Scientist: The target is small nuclear ribonucleoprotein Sm D2 from Digenea.

Target sequence: MNKCLVLINCRNNKKLLARVKAFDRHCNMVLENVKEMWTEVPRPGKGKKKSKPVNKDRFISKLFLRGDSVILVLRNPLATAAAPPRP

Starting minibinder: MSMEELIIRYLEEMREEGEISEKEYKILVKIVKKAFKLFEKMGLEPLMVALDLDSNGNGTIEFEVEGENYRITLSAKLKDDKLDKIEIKKLQ

Computed backbone of the complex, before any changes:
């Protein structure tokens, strides 16, 4: 099976940009060369204005993903990156 | 195939391709089996398992697991093809 680049939204509030090495019928996946992306909200300071989210990422060489954690898989995100992202 | 079985099969392929040593394979399989057994006993749901190894026998296997109202990261660090330490962090 040809490996393809995917963007995956997970229920742990992480997005994964990765190559899919394998998956099974339950959508458990083996991912490679993963860019894990998420946002963090710093602890609010007393009396401060609204905390702004900070974008974070990290690289993961191999990632095994439980299918139940997948909300959405977007294939070929470079092509869809030319379109507006979903709200 | 279960997520545990998928991980172990992939580790076997990494060994056969020479990406990990026999010693790394054995310790990683042991860690995976013990971790999934623990998660099952505690009613924790594994969401992700991240594996990062360098070419020197060092690395990390990290399990992100979910309970009813919390998430935990269990990280096992390898050094020189041996289990070096285990860290548990609570995610909010």
């Amino acid at each position: 099976m040809n490996k393809c680049l995917v963007l995956i939204n997970c229920r742990n509030n992480k997005k994964l940009l990765a190559r899919v090495k394998a998956f099974d019928r339950h959508c458990n996946m083996v991912l490679e060369n993963v860019k894990e992306m998420w946002t963090e909200v710093p602890r609010p300071g007393k009396g401060k204005k609204k905390s702004k989210p900070v974008n974070k990422d990290r690289f993961i060489s191999k990632l095994f993903l439980r299918g139940d954690s997948v909300i959405l898989v977007l294939r070929n995100p470079l092509a869809t990156a030319a379109a507006p992202p979903r709200p | 195939m279960s997520m545990e079985e998928l991980i172990i099969r992939y580790l076997e392929e990494m060994r056969e391709e020479g990406e990990i040593s026999e010693k790394e394979y054995k310790i990683l399989v042991k860690i995976v089996k013990k971790a999934f057994k623990l998660f099952e006993k505690m009613g924790l749901e594994p969401l992700m398992v991240a594996l990062d190894l360098d070419s020197n026998g060092n690395g990390t296997i990290e399990f992100e697991v979910e309970g009813e109202n919390y998430r935990i990261t269990l990280s096992a660090k390898l050094k020189d093809d041996k289990l070096d330490k285990i860290e548990i962090k609570k995610l909010q």

Colleague: All structures and effects here come from a structure prediction model, and real binding may differ.

Scientist: What does V49→A do? In the binder's first strand, V49 pairs its backbone with target F64 and rests against that residue.

Colleague: It is predicted to be damaging. The backbone hydrogen bond and some contact survive, but alanine probably covers too little of the aromatic ring. The starting design remains the current lead.

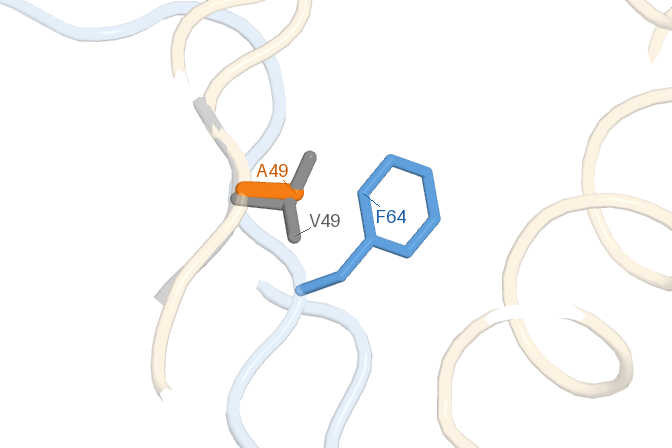
Binder V49→A beside target F64, with the old side chain gray, the new one orange and target residues blue. Here and below, any dashes link polar atoms that lie close in one sampled model; only those that persist from model to model count as bonds in the text.

Scientist: How about I7→T, Y10→T and E45→L together? On the binder's first helix, I7 touches target F64, while Y10 lies against K21, V30, K62 and F64 and hydrogen-bonds to E32 and K62. Loop residue E45 forms salt bridges with target R11 and R66.

Colleague: The combination is predicted to be damaging. T7 hardly reaches target F64, T10 keeps only K62 and F64, and L45 touches R66 without a salt bridge. Any of these losses could be responsible.

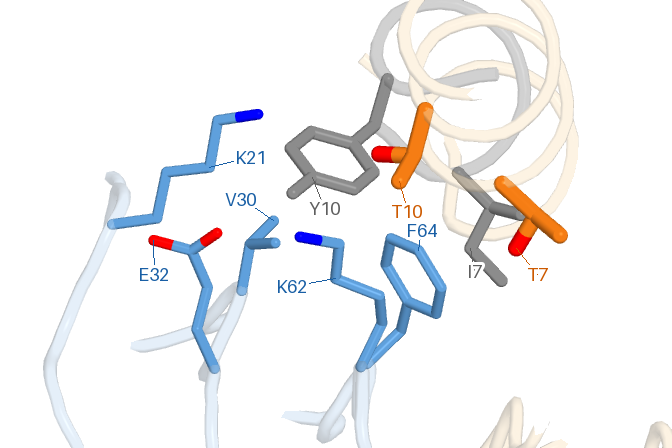
Binder Y10→T and I7→T with target K21, V30, E32, K62 and F64.

Scientist: And S2→P, at the start of the binder's first helix? The serine makes no lasting contact with the target.

Colleague: That mutation is predicted to be advantageous, and the design becomes the current lead. P2 settles against target H26. Proline suits a helix's first turn, so it may steady the helix while offering histidine a nonpolar surface.

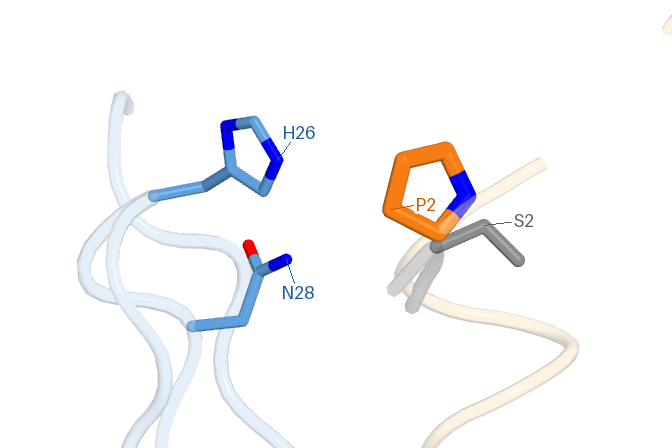
Binder S2→P near target H26 and N28.

Scientist: What about M3→V, L6→F and Y10→F, all on that helix? M3 touches target F64, L65 and R66, L6 touches N28 and V30, and Y10 has its hydrogen bonds to E32 and K62.

Colleague: Together they are predicted to be severely damaging. F6 spreads onto target D24 and F64, but V3 keeps only F64, F10 loses the hydrogen bonds, and binder P2 leaves target H26. The redistributed bulk may seat the helix differently, though no single mutation can be blamed.

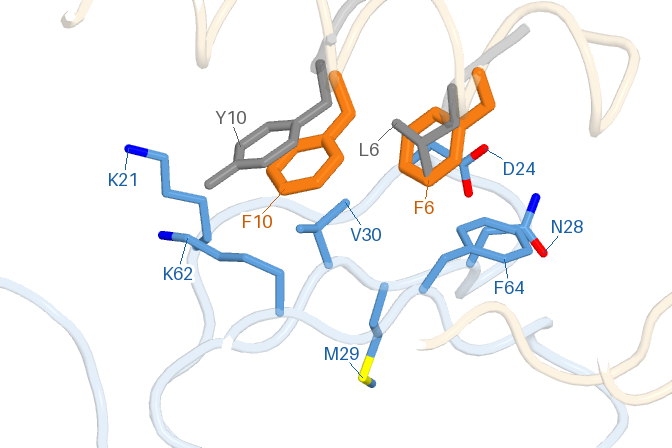
Binder Y10→F and L6→F with target K21, D24, N28, M29, V30, K62 and F64.

Scientist: Suppose binder I7, which lies against target F64, changes alone, as I7→P?

Colleague: Severe damage is predicted. P7 still touches target F64, but the contact between binder P2 and target H26 disappears. Beyond the first turn, proline breaks a helix's backbone hydrogen bonding, so distortion is a likely cause.

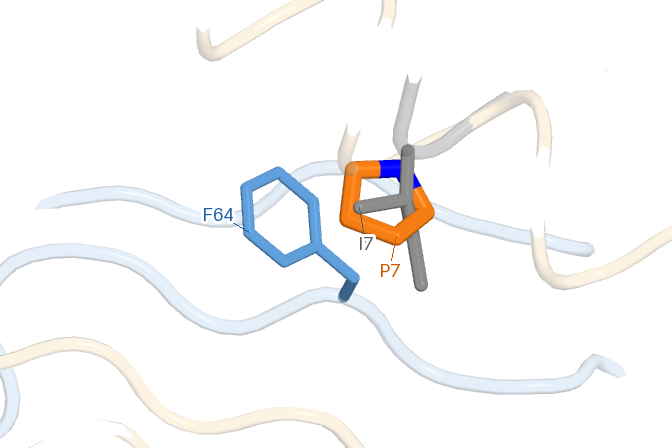
Binder I7→P beside target F64.

Scientist: Then I7→F, putting an aromatic ring where isoleucine meets target F64?

Colleague: This is also predicted to be severely damaging. F7 reaches target F64, yet binder P2 loses target H26 and binder Y10 loses its hydrogen bond to target K62. The ring may be too bulky, shifting the helix.

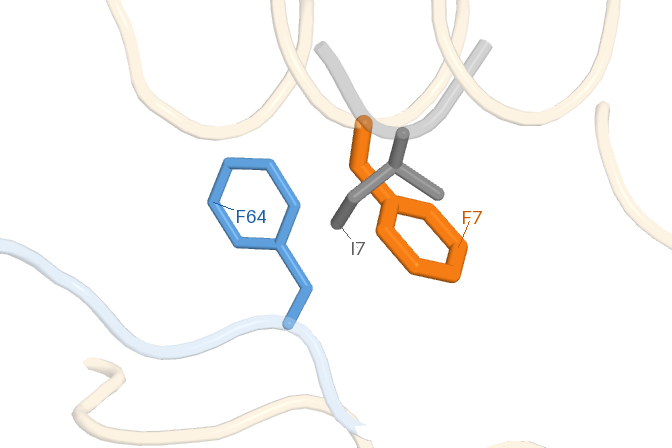
Binder I7→F beside target F64.

Scientist: What happens with E19→Q, E45→D and A50→F? Binder loop residues E19 and E45 form salt bridges with target K62 and R66 respectively, and A50, in the first strand, touches target I60.

Colleague: The set is predicted to be severely damaging. No reliable bound arrangement emerges, so there are no new contacts to read. Removing a charge, shortening an acidic side chain or crowding the strand might each contribute.

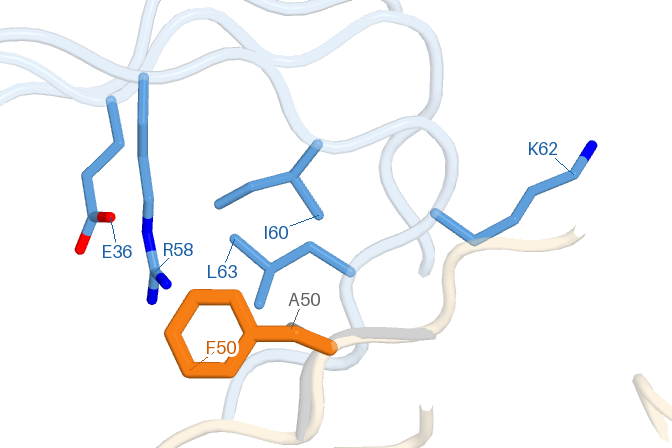
Binder A50→F with target E36, R58, I60, K62 and L63.

Scientist: And P2→D, I7→L and E62→K? Binder P2 touches target H26, I7 touches F64, and E62, in the second strand, forms a salt bridge with R58.

Colleague: They are predicted to be heavily damaging as a group. L7 still meets target F64, but D2 has no stable partner, and K62 on the binder brings positive charge near target R58. Repulsion and the lost H26 contact are plausible causes, and leucine's own effect is unclear.

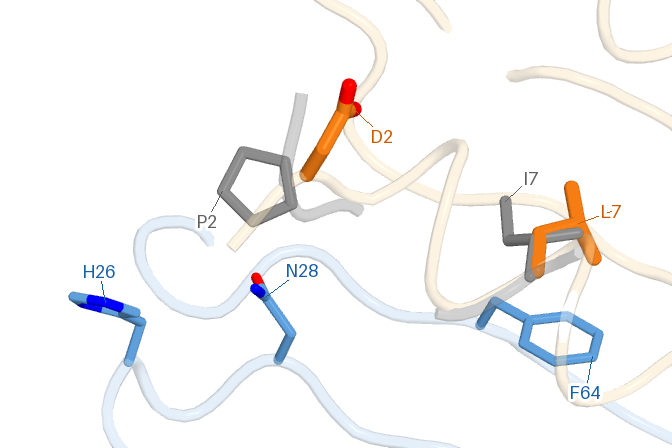
Binder P2→D and I7→L with target H26, N28 and F64.

Scientist: How do E45→W, V49→I and E62→L fare? Binder E45 and E62 pair with target R66 and R58, and V49 sits against F64.

Colleague: That design is predicted to be damaging. I49 preserves valine's contacts, whereas W45 finds no consistent partner and L62 only grazes target R58. Binder E66 also loses its salt bridge to target R11. Weaker charge pairing could explain it, although isoleucine isn't cleared.

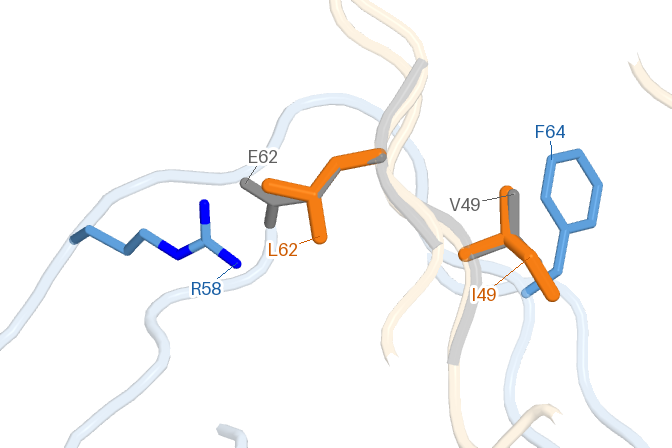
Binder V49→I and E62→L with target R58 and F64.

Scientist: What if I7→K places a charge at the binder's contact with target F64?

Colleague: It is predicted to be severely damaging, and the binder has no dependable placement. Lysine would presumably have to bury its charge against a nonpolar ring, which is costly.

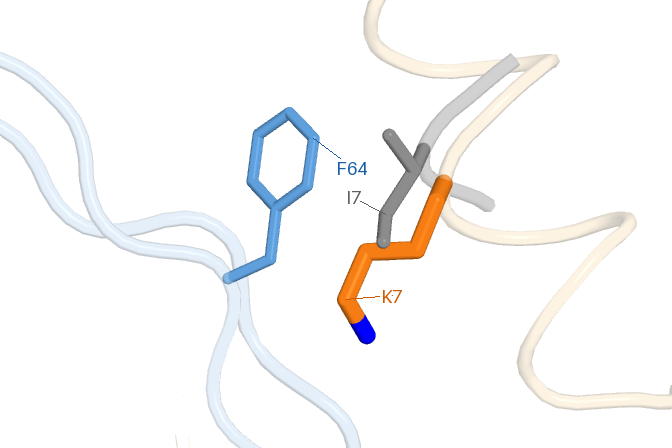
Binder I7→K beside target F64.

Scientist: And V49→W, where the binder's strand pairs with that same target F64?

Colleague: Here too the mutation is predicted to be severely damaging, with no trustworthy complex. Tryptophan probably cannot fit while the backbones stay paired. Given the alanine result, this position seems to need an intermediate size.

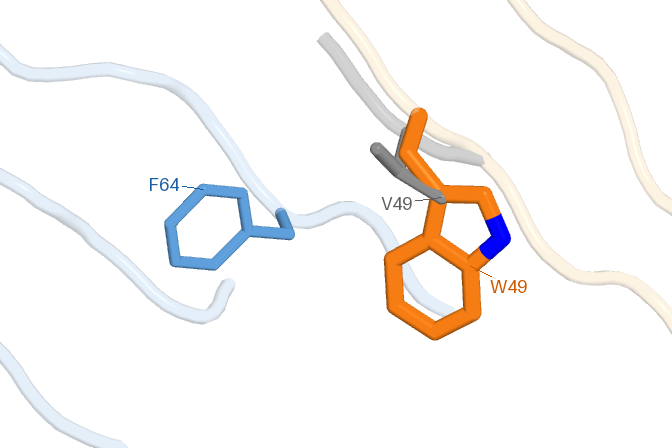
Binder V49→W beside target F64.

Scientist: What about reversing a charge with E45→R? Binder E45 forms a salt bridge with target R66 but also lies near the acidic D68.

Colleague: The reversal is predicted to be tolerated, with essentially no change, so the current lead stays. R45 pairs with target D68 and lies against the like-charged R66. Either charge gets one attraction and one repulsion, which may balance out.

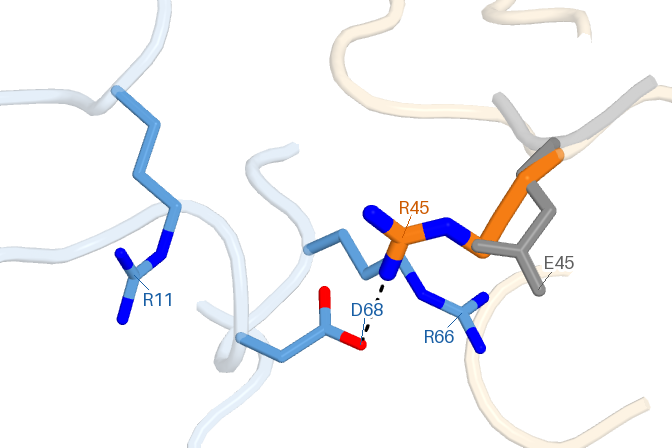
Binder E45→R with target R11, R66 and D68.

Scientist: Does P46→V matter? This binder loop proline only brushes target R66.

Colleague: It is predicted to be neutral and isn't carried forward. Valine makes equally little contact, so this side chain probably contributes little to the interface.

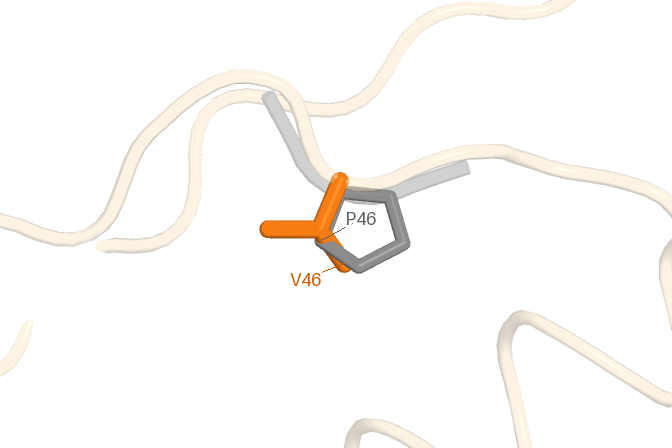
Binder P46→V, with no target residue close enough to be drawn.

Scientist: How about I7→A, V49→L and D52→L? Binder I7 and V49 both touch target F64, while D52, in the first strand, touches I60 and hydrogen-bonds to the S61 backbone.

Colleague: These are predicted to be severely damaging, leaving no credible bound structure. Two side chains around target F64 change at once, and leucine cannot supply aspartate's hydrogen bond. Their separate effects can't be untangled.

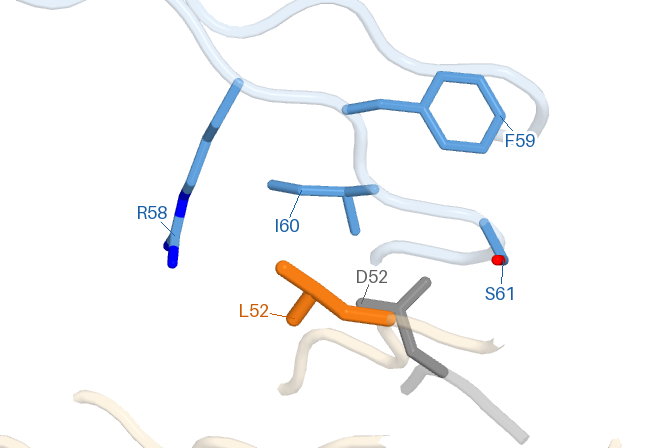
Binder D52→L with target R58, F59, I60 and S61.

Scientist: And M3→L, Y10→T and D52→N? Binder M3 touches target F64, L65 and R66, Y10 spans K21, V30, E32, K62 and F64, and D52 bonds to the S61 backbone.

Colleague: This combination is predicted to be advantageous and becomes the current lead. L3 touches target N28, F64 and R66, while T10 keeps just F64. N52 hydrogen-bonds to the backbone of both F59 and S61 on the target, plausibly because an amide can donate as well as accept. Binder E45 and L51 gain backbone bonds to target R66 and S61. Better strand pairing may be the reason, but no mutation earns the credit alone. Tyrosine's broad contacts are evidently dispensable in this setting.

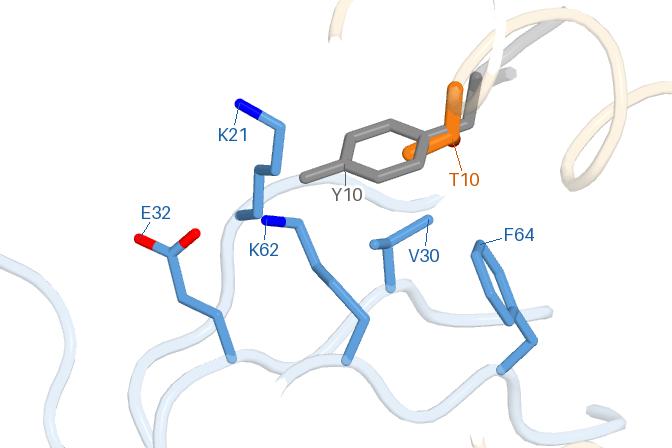
Binder Y10→T with target K21, V30, E32, K62 and F64.

Scientist: What does L6→G do? In the current lead, this helix leucine lies against target N28, M29 and V30.

Colleague: It is predicted to be damaging. G6 loses that patch and only skims target F64. Glycine probably leaves a gap, and it may also loosen the helix.

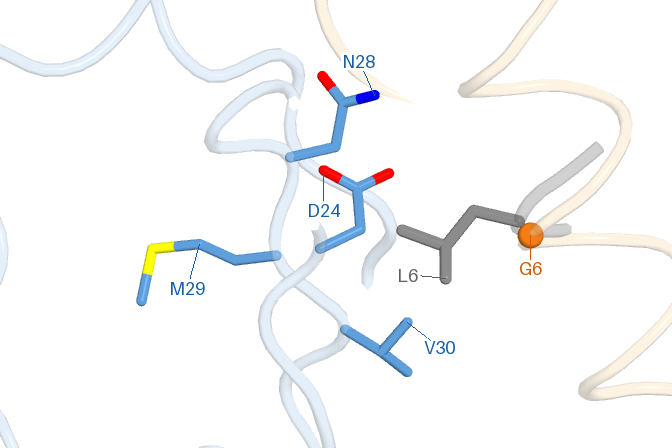
Binder L6→G with target D24, N28, M29 and V30.

Scientist: And L6→M with M48→G and N52→D? Binder L6 covers that same patch, M48 in the first strand touches target L63 and L65, and N52 bonds to the F59 and S61 backbone.

Colleague: The three together are predicted to be damaging. M6 extends to target F23 and D24, but G48 makes almost no contact, and D52 keeps only the S61 bond. Binder E45 and L51 lose their recently gained backbone bonds. Stripping the nonpolar side chain from position 48 is a reasonable suspect, though it isn't isolated.

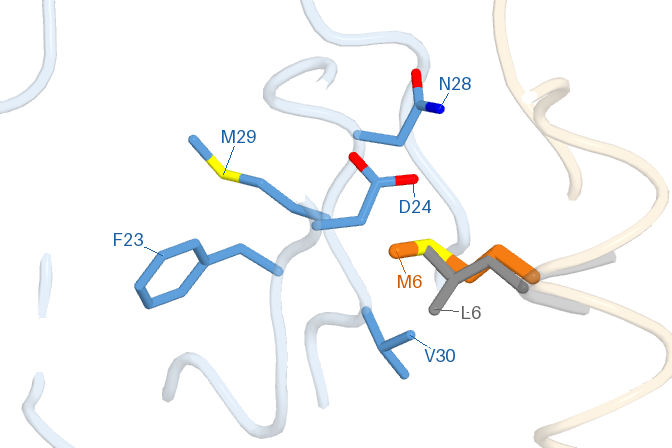
Binder L6→M with target F23, D24, N28, M29 and V30.

Scientist: What about M14→E, E45→L and N52→D? Binder M14, on the first helix, touches target K62, E45 has a salt bridge and a backbone bond to R66, and N52 bonds to F59 and S61.

Colleague: They are predicted to be tolerated, with no net change, so the current lead stands. E14 forms salt bridges with target K21 and K62, but sits near E32, and binder E19 loses its bridge to K62. L45 merely rests against target R66, while D52 holds S61 without F59. The gains and losses may cancel.

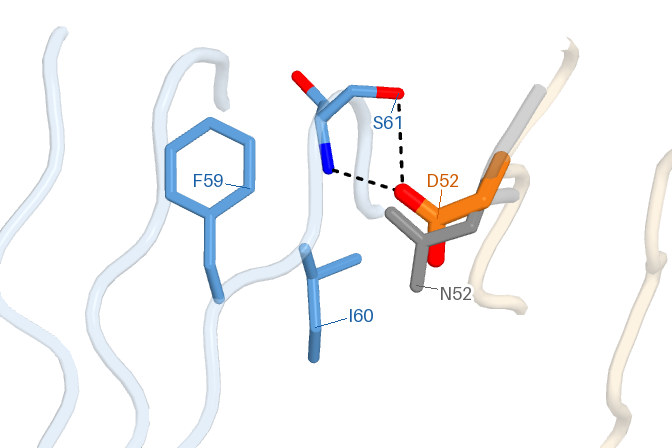
Binder N52→D with target F59, I60 and S61.

Scientist: Which design comes out best overall?

Colleague: The one carrying S2→P, M3→L, Y10→T and D52→N. It is predicted to improve on the start, with a confidently modelled interface.

Its sequence is: MPLEELIIRTLEEMREEGEISEKEYKILVKIVKKAFKLFEKMGLEPLMVALNLDSNGNGTIEFEVEGENYRITLSAKLKDDKLDKIEIKKLQ

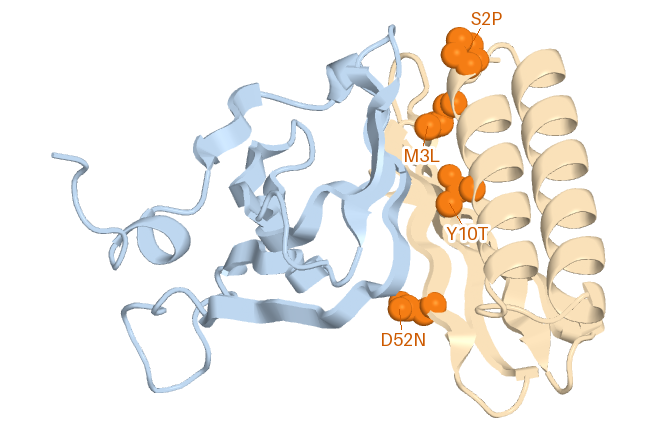
The whole final complex, with the target pale blue, the binder pale orange and side chains that differ from the start as orange spheres.

Scientist: So what does this target want from a binder?

Colleague: The predictions favor a strand, binder residues 47 to 52, paired along target S61 to R66, with a helix helping to cover target F64. Around that ring they favor isoleucine at binder position 7 and valine at 49. Avoid proline, an aromatic ring or lysine at 7, and either alanine or tryptophan at 49. Binder positions 6 and 48 seem to want substantial nonpolar side chains, for target N28 to V30 and for L63 and L65 respectively, so glycine is a poor choice.

Proline at binder position 2, against target H26, is the one gain traced to a single mutation. L3, T10 and N52 are favored as a set. The best design also pairs binder E19 and E62 with target K62 and R58, though their individual value is uncertain. Binder positions 45 and 46 look more permissive, with either charge accepted at 45.